Fitting a helical minibinder to a bifunctional nuclease family protein

A binder at this site has to cover greasy side chains on β-strands and loops while accommodating the charged residues and backbone polar groups among them. Burying nonpolar surface is generally favorable, but a polar group that loses its water needs a new partner. The target is a bifunctional nuclease family protein from Gemmatimonadota, possibly a single domain of it, and the binder is a 67-residue minibinder. All structures here are computed, and every verdict comes from a predicted interface score, with no affinity measured.

Target sequence: MRAGTLEPDPFVLVTVARLGVDRTTNSPVIVLREAVGDRVLPVWIGAPEANAIAMAMQGVQPPRPITHDLLRHVLEGLGGELVRVAITAVRNSTYFAELLVRHGERELAAIDARPSDAIAVALRTSAPILVATSLLRSPDTEEPEAGDALDSNALRAHLEQLDPQDFGRFRP

Starting binder: QRSEELKKMLKMLENTFEELQERLKRLEEAEAEGEDEEKRQAAIANVQQDLQQLSIMINRYREMLAQ

Predicted structure:
């Protein structure tokens, strides 16, 4: 393996097609899909991050900022603009992502992130989400789609039961 | 050079927007009944949501380039 040497991959714009639960692992999964095209990338994530993404997709505004709201506030408060996020690679079954941030006129800074956090911040800032084309899968070639073992109704019901007023509130 | 990267991204967003508008027109003109009509309406809603998000992204990029 040639360390540090990878062919540049083209990137494509994706959208969050759905957020569900993989019944095989009982883990939340985000299915990203090409904005124009049918290739997908499923990404297994944690429940807190799935909740943050679901809130952003539904336009839920808690009375206090949750972690991903705070991340946006810190970025913007320090004068940064999120240009785009990208899922760039997979290593040892772990997907890597980056935030591309413009700070003033001088620099674009690339910040390492988990895909779940990158997506959560991108949705809050209306930044494009990109995926390296080498990571995308045709529905007929590899991994199951969200409809394979996922029960999106169960996840939706769970997320819909979350009261935005409970976030940031003390409950003895 | 950084402006060129933003301009390339803006062009990608604009091209995507145009392609989705074309898809929306085809979906609106298609004929379907029963369960297929429900699938058509769901696809229309999804494309409309994507177009709305792309419009916001495009406007933000135009503002960034105007700075």
């Amino acid at each position: 393996m040639r360390a540090g040497t990878l062919e540049p991959d083209p990137f494509v714009l994706v959208t969050v097609a759905r957020l569900g639960v993989d019944r095989t692992t009982n883990s939340p999964v985000i299915v990203l899909r090409e904005a124009v095209g049918d290739r997908v990338l499923p990404v297994w994530i944690g429940a807190p991050e799935a909740n943050a993404i679901a809130m952003a997709m539904q336009g839920v505004q808690p009375p206090r900022p949750i972690t991903h709201d705070l991340l946006r506030h810190v970025l913007e408060g320090l004068g940064g603009e999120l240009v785009r996020v990208a899922i760039t690679a997979v290593r040892n079954s772990t997907y890597f992502a980056e935030l591309l941030v413009r700070h003033g006129e001088r620099e674009l800074a690339a910040i390492d992130a988990r895909p779940s956090d990158a997506i959560a911040v991108a949705l809050r800032t209306s930044a494009p989400i990109l995926v390296a084309t080498s990571l995308l899968r045709s529905p007929d070639t590899e991994e199951p789609e969200a409809g394979d073992a996922l029960d999106s109704n169960a996840l939706r019901a769970h997320l819909e039961q979350l009261d935005p007023q409970d976030f940031g509130r003390f409950r003895p | 050079q950084r402006s060129e990267e933003l301009k390339k991204m803006l062009k990608m967003l604009e091209n995507t927007f145009e392609e989705l508008q074309e898809r929306l027109k085809r979906l609106e003109e298609a004929e379907a009944e029963g369960e297929d009509e429900e699938k058509r309406q769901a696809a229309i809603a999804n494309v409309q949501q994507d177009l709305q998000q792309l419009s916001i992204m495009i406007n933000r990029y135009r503002e960034m380039l105007a700075q």

The binder's first helix lays Leu6, Met9, Leu13 and Thr16 across a patch that includes the target's Leu13, Val36, Val83, Pro128 and Leu130. Its second helix adds Met57 and Met64, along with hydrogen bonds from Arg60 and Tyr61 to the target's backbone. Each design is made from the reference, the best binder so far, and compared with it. Swaps are always in the binder.

The first design, Gln49His, ranks better. Neither side chain at this second-helix position holds a steady contact with the target, and elsewhere binder Arg2 loses its hold on target Arg106, so the contacts do not explain the gain. His49 joins the reference.

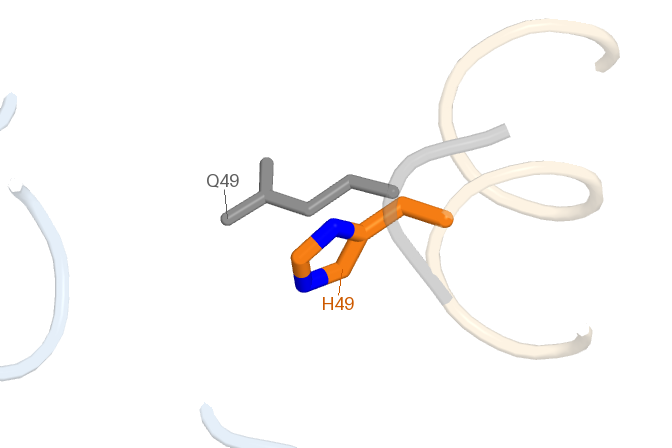
Gln49His, with the old side chain in gray and the new in orange; target residues, blue in these close-ups, are too distant to be drawn here. Here and below, any dashes link polar atoms that lie close in one sampled model; only those that persist from model to model count as bonds in the text.

Leu13Asp with Tyr61Gln is far less likely to bind, by the model, which finds no reliable placement for the binder. Binder Leu13 had rested on the target's Leu13 and Pro128, while Tyr61 covered target Val83 and Pro128 and hydrogen-bonded to the Val83 backbone. A carboxylate on that greasy patch is probably costly, though the loss of the ring may matter too.

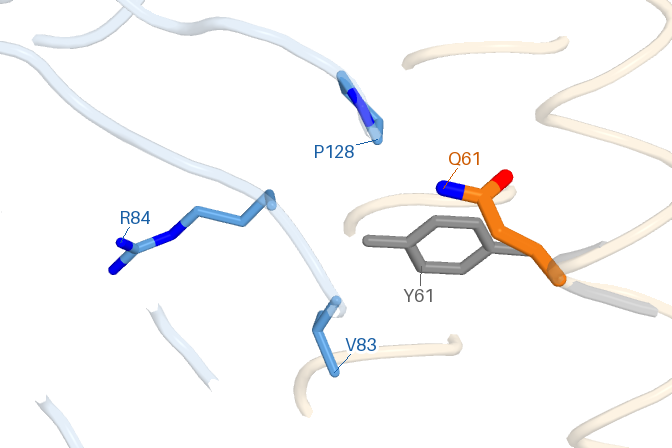
Tyr61Gln laid onto the earlier pose, with target Val83, Arg84 and Pro128.

Leu6Met plus Asp50Ala is strongly disfavored by the calculation. Leucine in the first helix packs against target Val83 and Arg102, whereas methionine keeps only Arg102. Binder Met9 also leaves target Leu130, and Met64 loses its backbone hydrogen bond to target Arg102. Position 50 merely grazes target Thr15 either way, so the poorer fit at position 6 is the likelier, though unproven, cause.

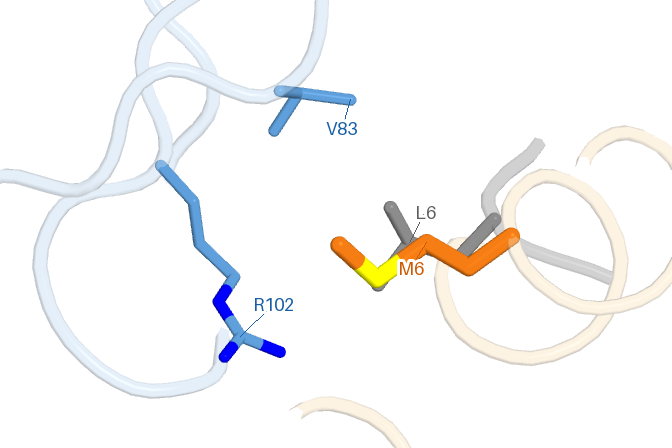
Leu6Met beside target Val83 and Arg102.

Gln67Thr ranks about the same, and the reference stands. The shorter side chain at the binder's tail gives up a hydrogen bond to target Arg102, while binder Arg2 regains contact with target Arg106. A bond at a mobile chain end may be worth little, since water readily replaces it.

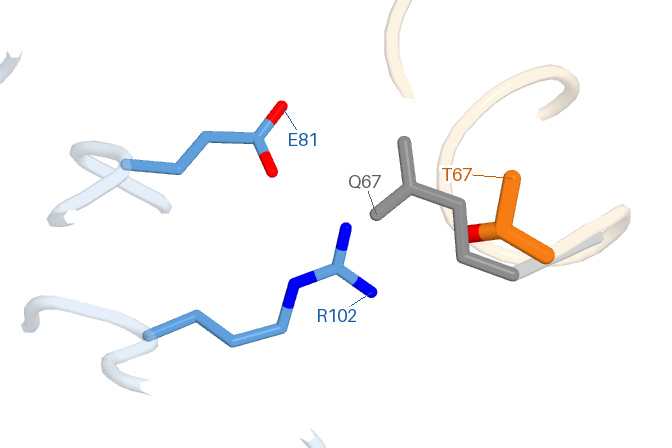
Gln67Thr near target Glu81 and Arg102.

Combining Glu5Lys and Leu20Val is predicted to be very damaging. Both first-helix positions loosen: Lys5 only brushes target Leu108, where glutamate had packed, and Val20 hardly reaches target Val36, which leucine had covered. Lysine also brings positive charge toward an arginine-rich part of the target, a plausible penalty that this pair cannot isolate.

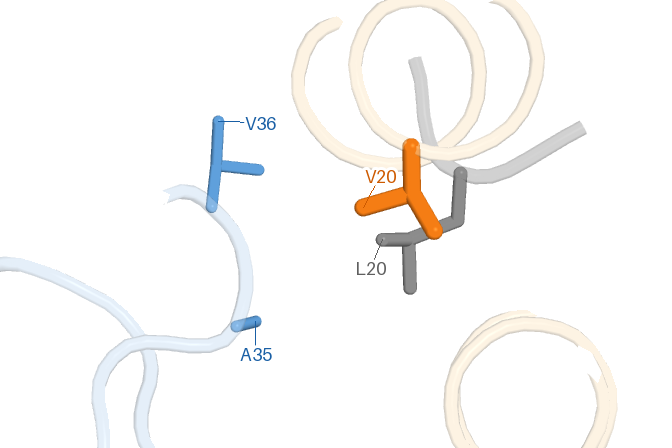
Leu20Val next to target Ala35 and Val36.

Leu13His together with Tyr61Asp ranks far worse. The model again cannot place the binder with confidence, so there are no new contacts to read. Both original side chains lay on target Pro128, and making them more polar at once presumably spoils the cover over that nonpolar ring.

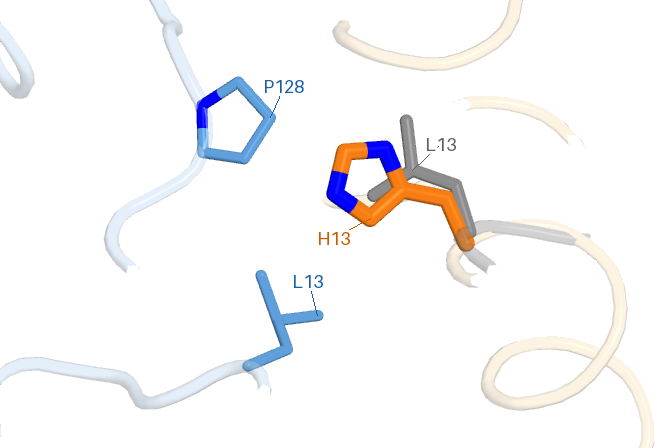
Leu13His laid onto the earlier pose, with target Leu13 and Pro128.

The design carrying Glu5Leu and Met9Ala is far inferior by the score. It too lacks a dependable pose. Binder Met9 had stretched across target Pro128 and Leu130, a reach alanine cannot match, and Glu5 had leaned on target Leu108. Leucine could in principle pack there but removes a negative charge, so either swap may contribute.

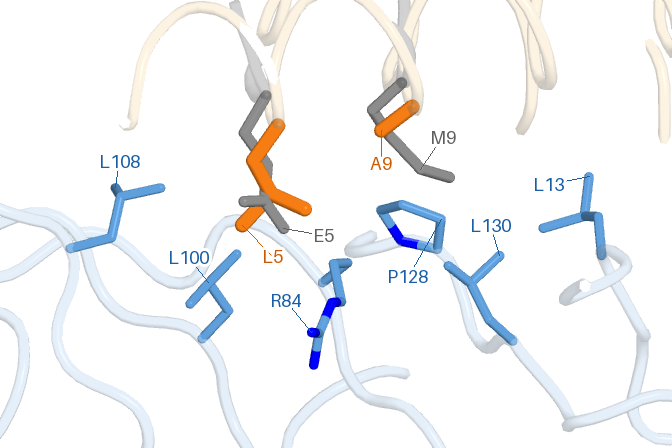
Glu5Leu and Met9Ala, with target residues including Leu108, Pro128 and Leu130.

Tyr61His with Glu63Arg is favored by the calculation. Histidine keeps what tyrosine offered, a flat ring against target Val83 and Pro128 and a hydrogen bond to the Val83 backbone, and binder Met64 now reaches that valine too. The smaller ring may let the second helix settle more closely. Position 63 has no lasting target contact before or after, but its charge reversal could still share the credit. Both swaps enter the reference.

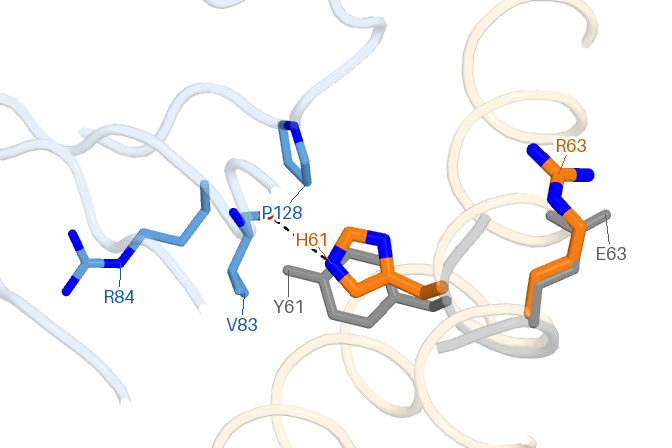
Tyr61His and Glu63Arg, with target Val83, Arg84 and Pro128.

Met57His on its own ranks worse. This second-helix histidine retains methionine's contact with target Pro128, adds target Ala127 and hydrogen-bonds to the backbone of target Ser126. However, although binder Met12 gains target Leu130, binder Leu13 slips off Pro128 and Thr16 leaves the target's Leu13 and Val36. The new bond seems to come at the expense of the first helix's seating.

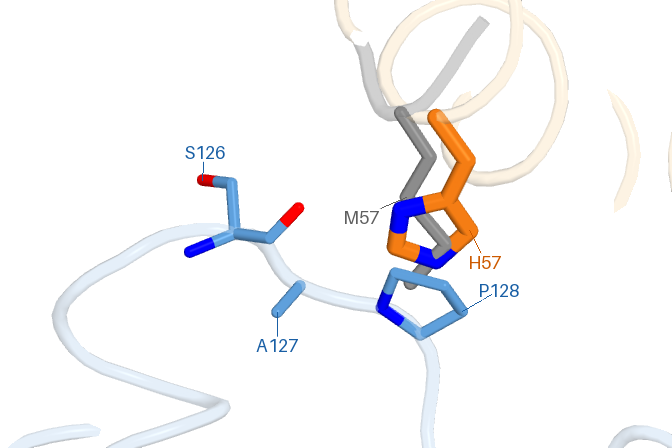
Met57His against target Ser126, Ala127 and Pro128.

Two tryptophans, Arg2Trp and Glu5Trp, make the design less likely to bind, by the model. Both original residues packed on target Leu108. Trp2 now spreads to target Arg102 and Arg106 as well, while Trp5 shifts to target Val83, Arg84 and Leu100. The wider contact does not explain the decline, though awkward bulk or the lost glutamate might.

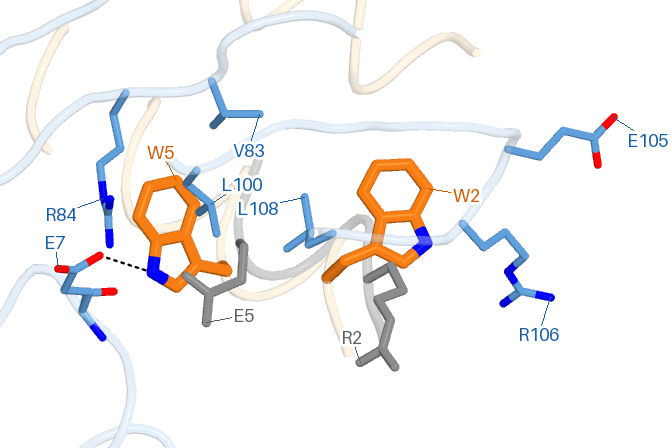
Arg2Trp and Glu5Trp among target residues including Val83, Arg84, Leu100, Arg106 and Leu108.

Arg60Asn paired with Met64Gln is inferior by the score. Arginine had hydrogen-bonded to the backbone of target Leu82 and Thr125 and packed on target Ser126; asparagine, much shorter, keeps none of this firmly. Gln64 stays on target Glu81 but loses methionine's contact with target Val83 and the backbone bond to target Arg102. Both changes plausibly loosen the end of the second helix.

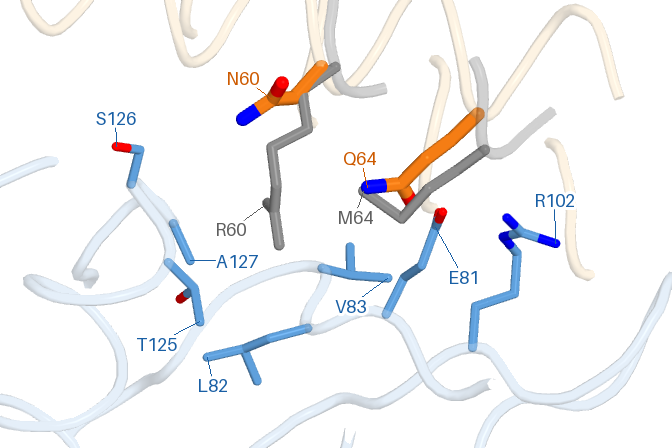
Arg60Asn and Met64Gln, with target residues including Glu81, Leu82, Val83, Arg102 and Thr125.

Arg60Phe with Leu65Ile ranks far worse. Phenylalanine's side chain cannot donate hydrogen bonds, and it only skims target Leu82 and Thr125. Position 65 loses no more than a glancing touch on target Arg102. As with asparagine, the arginine's backbone bonds are gone, which suggests that position 60 needs both length and hydrogen-bond donors.

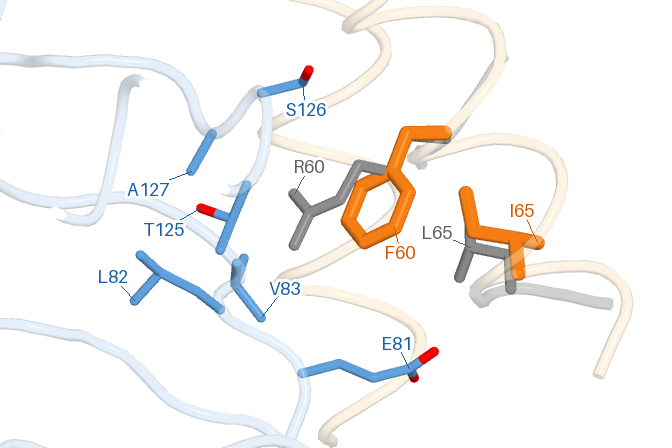
Arg60Phe and Leu65Ile, with target residues including Leu82, Thr125 and Ser126.

The calculation heavily disfavors Leu6Ala with Met64Ile. Both original residues touched target Val83, one from each helix. Alanine is too short to reach the target, and the stiffer, β-branched isoleucine makes only faint contact with target Glu81, Leu82 and Arg102. Binder Arg60 also comes off target Ser126. Uncovering Val83 from both sides is a reasonable explanation.

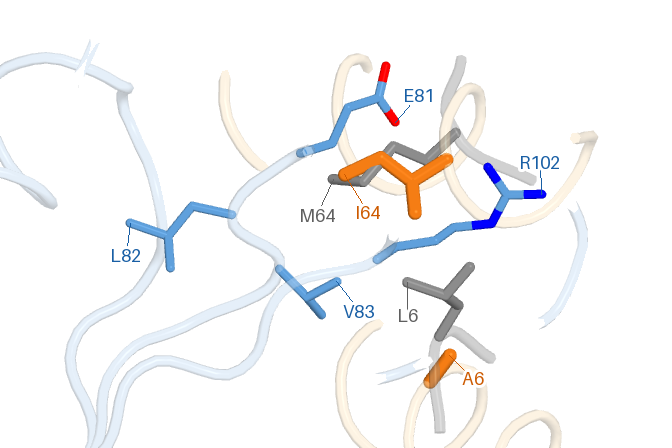
Leu6Ala and Met64Ile beside target Glu81, Leu82, Val83 and Arg102.

Met64Asp plus Gln67Tyr is predicted to be severely damaging. Aspartate forms a salt bridge with target Arg102, but it sits close to the like-charged target Glu81 and abandons methionine's packing. Tyr67 loses glutamine's light touch on those two residues, and binder Arg60 loses its bond to target Leu82 and its contact with Ser126. An uncharged, flexible chain apparently suits this spot between opposite charges better.

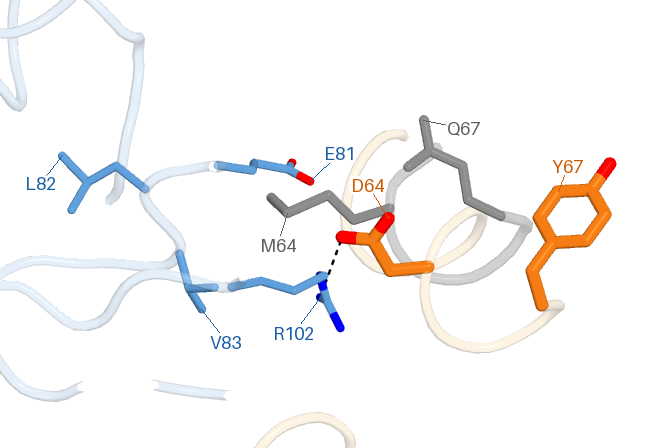
Met64Asp and Gln67Tyr, with target Glu81, Leu82, Val83 and Arg102.

Arg2Ala with Lys8Ser is predicted to be advantageous. Arginine packed only on target Leu108, whereas alanine also nestles against target Arg102 and Arg106, and binder Glu5 gains target Leu100. Position 8 has no steady contact in either form. In the second helix, His61 and Met64 ease off target Val83, and Arg60 off Ser126. Removing bulk and positive charge may let the first helix approach the target's arginines, though neither swap is tested alone. Both are carried forward.

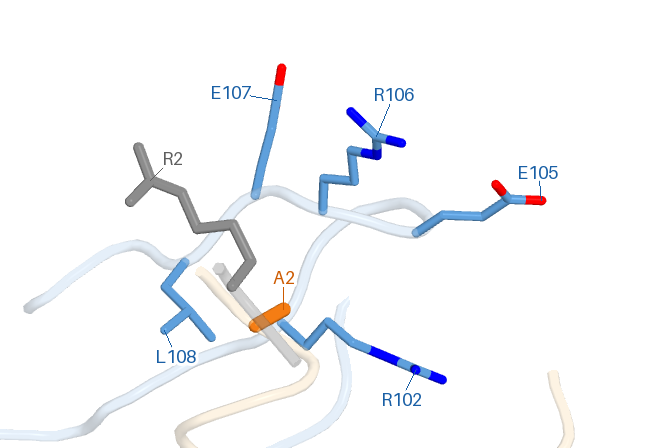
Arg2Ala with target Arg102, Glu105, Arg106, Glu107 and Leu108.

Met12Phe combined with Met57His ranks worse. Phenylalanine turns a marginal first-helix contact into packing on the target's Val12, Leu13 and Leu130, and His57 again bonds to the backbone of target Ser126. Despite further gains elsewhere, binder Leu13 and Thr16 both leave the target's Leu13, and Thr16 leaves target Val36. The ring evidently does not make up for a disturbance resembling that seen with His57 alone.

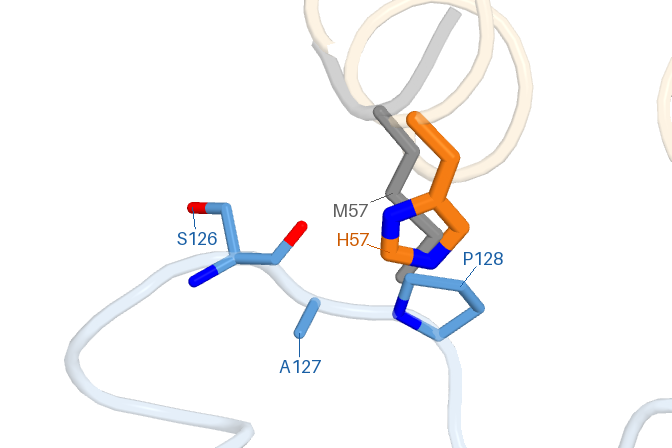
Met57His, in the design with Met12Phe, beside target Ser126, Ala127 and Pro128.

Leu20Ala with Met57His is predicted to be tolerated, ranking about level with the reference, which stays. Alanine scarcely touches target Val36, but binder Arg23 now packs there and forms a salt bridge with target Asp38. His57 bonds to the Ser126 backbone and packs on the target's Leu13 and Pro128, while binder Leu13 and Thr16 again lose contacts. The Arg23 interactions may offset those losses. Since position 20 can shrink here, Lys5 becomes the stronger suspect in the earlier Glu5Lys and Leu20Val pair.

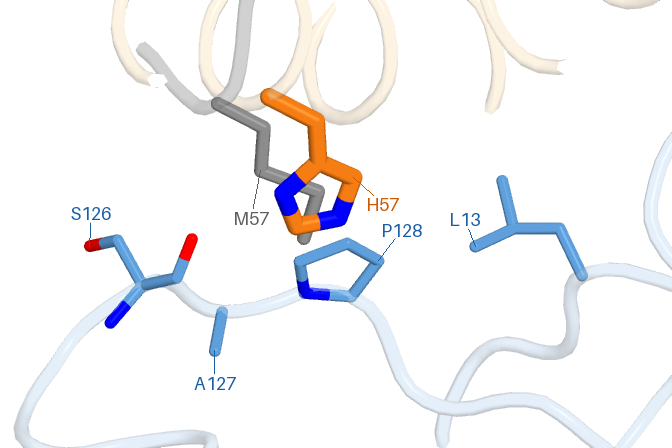
Met57His, in the design with Leu20Ala, beside target Leu13, Ser126, Ala127 and Pro128.

The best design overall carries Arg2Ala, Lys8Ser, Gln49His, Tyr61His and Glu63Arg. It ranks far better than the start, and its interface is predicted with confidence.

Final binder: QASEELKSMLKMLENTFEELQERLKRLEEAEAEGEDEEKRQAAIANVQHDLQQLSIMINRHRRMLAQ

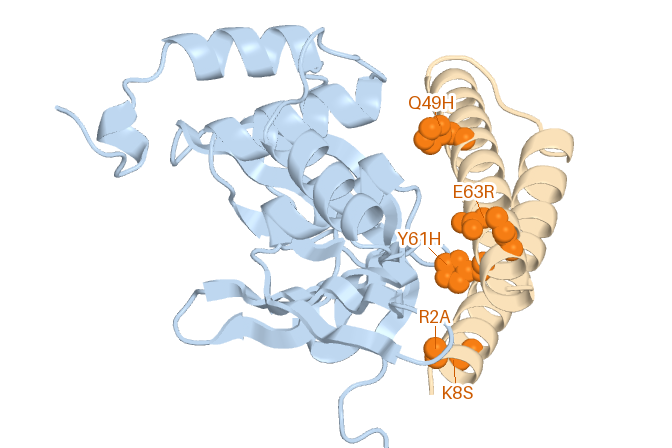
The final complex, with the target in pale blue, the binder in pale orange and the side chains that differ from the start as orange spheres.

The predictions favor a binder that keeps nonpolar cover over the target's Leu13, Val83, Pro128 and Leu130, supplied by leucines at binder positions 6 and 13 and methionines at 9 and 57, with Thr16 extending it toward target Val36. On the second helix they favor arginine at 60 and a hydrogen-bonding ring such as histidine at 61, both engaging the target's backbone, and methionine at 64 between target Glu81 and Arg102. Near the target's arginines, a small residue at 2 and glutamate at 5 fare best, while positions 20 and 67 appear more forgiving. Most of these preferences are inferred from paired swaps. The calculations argue against polar or shortened side chains over the greasy patch, paired tryptophans at the start of the first helix, an acid beside target Glu81, and new hydrogen bonds that cost existing packing.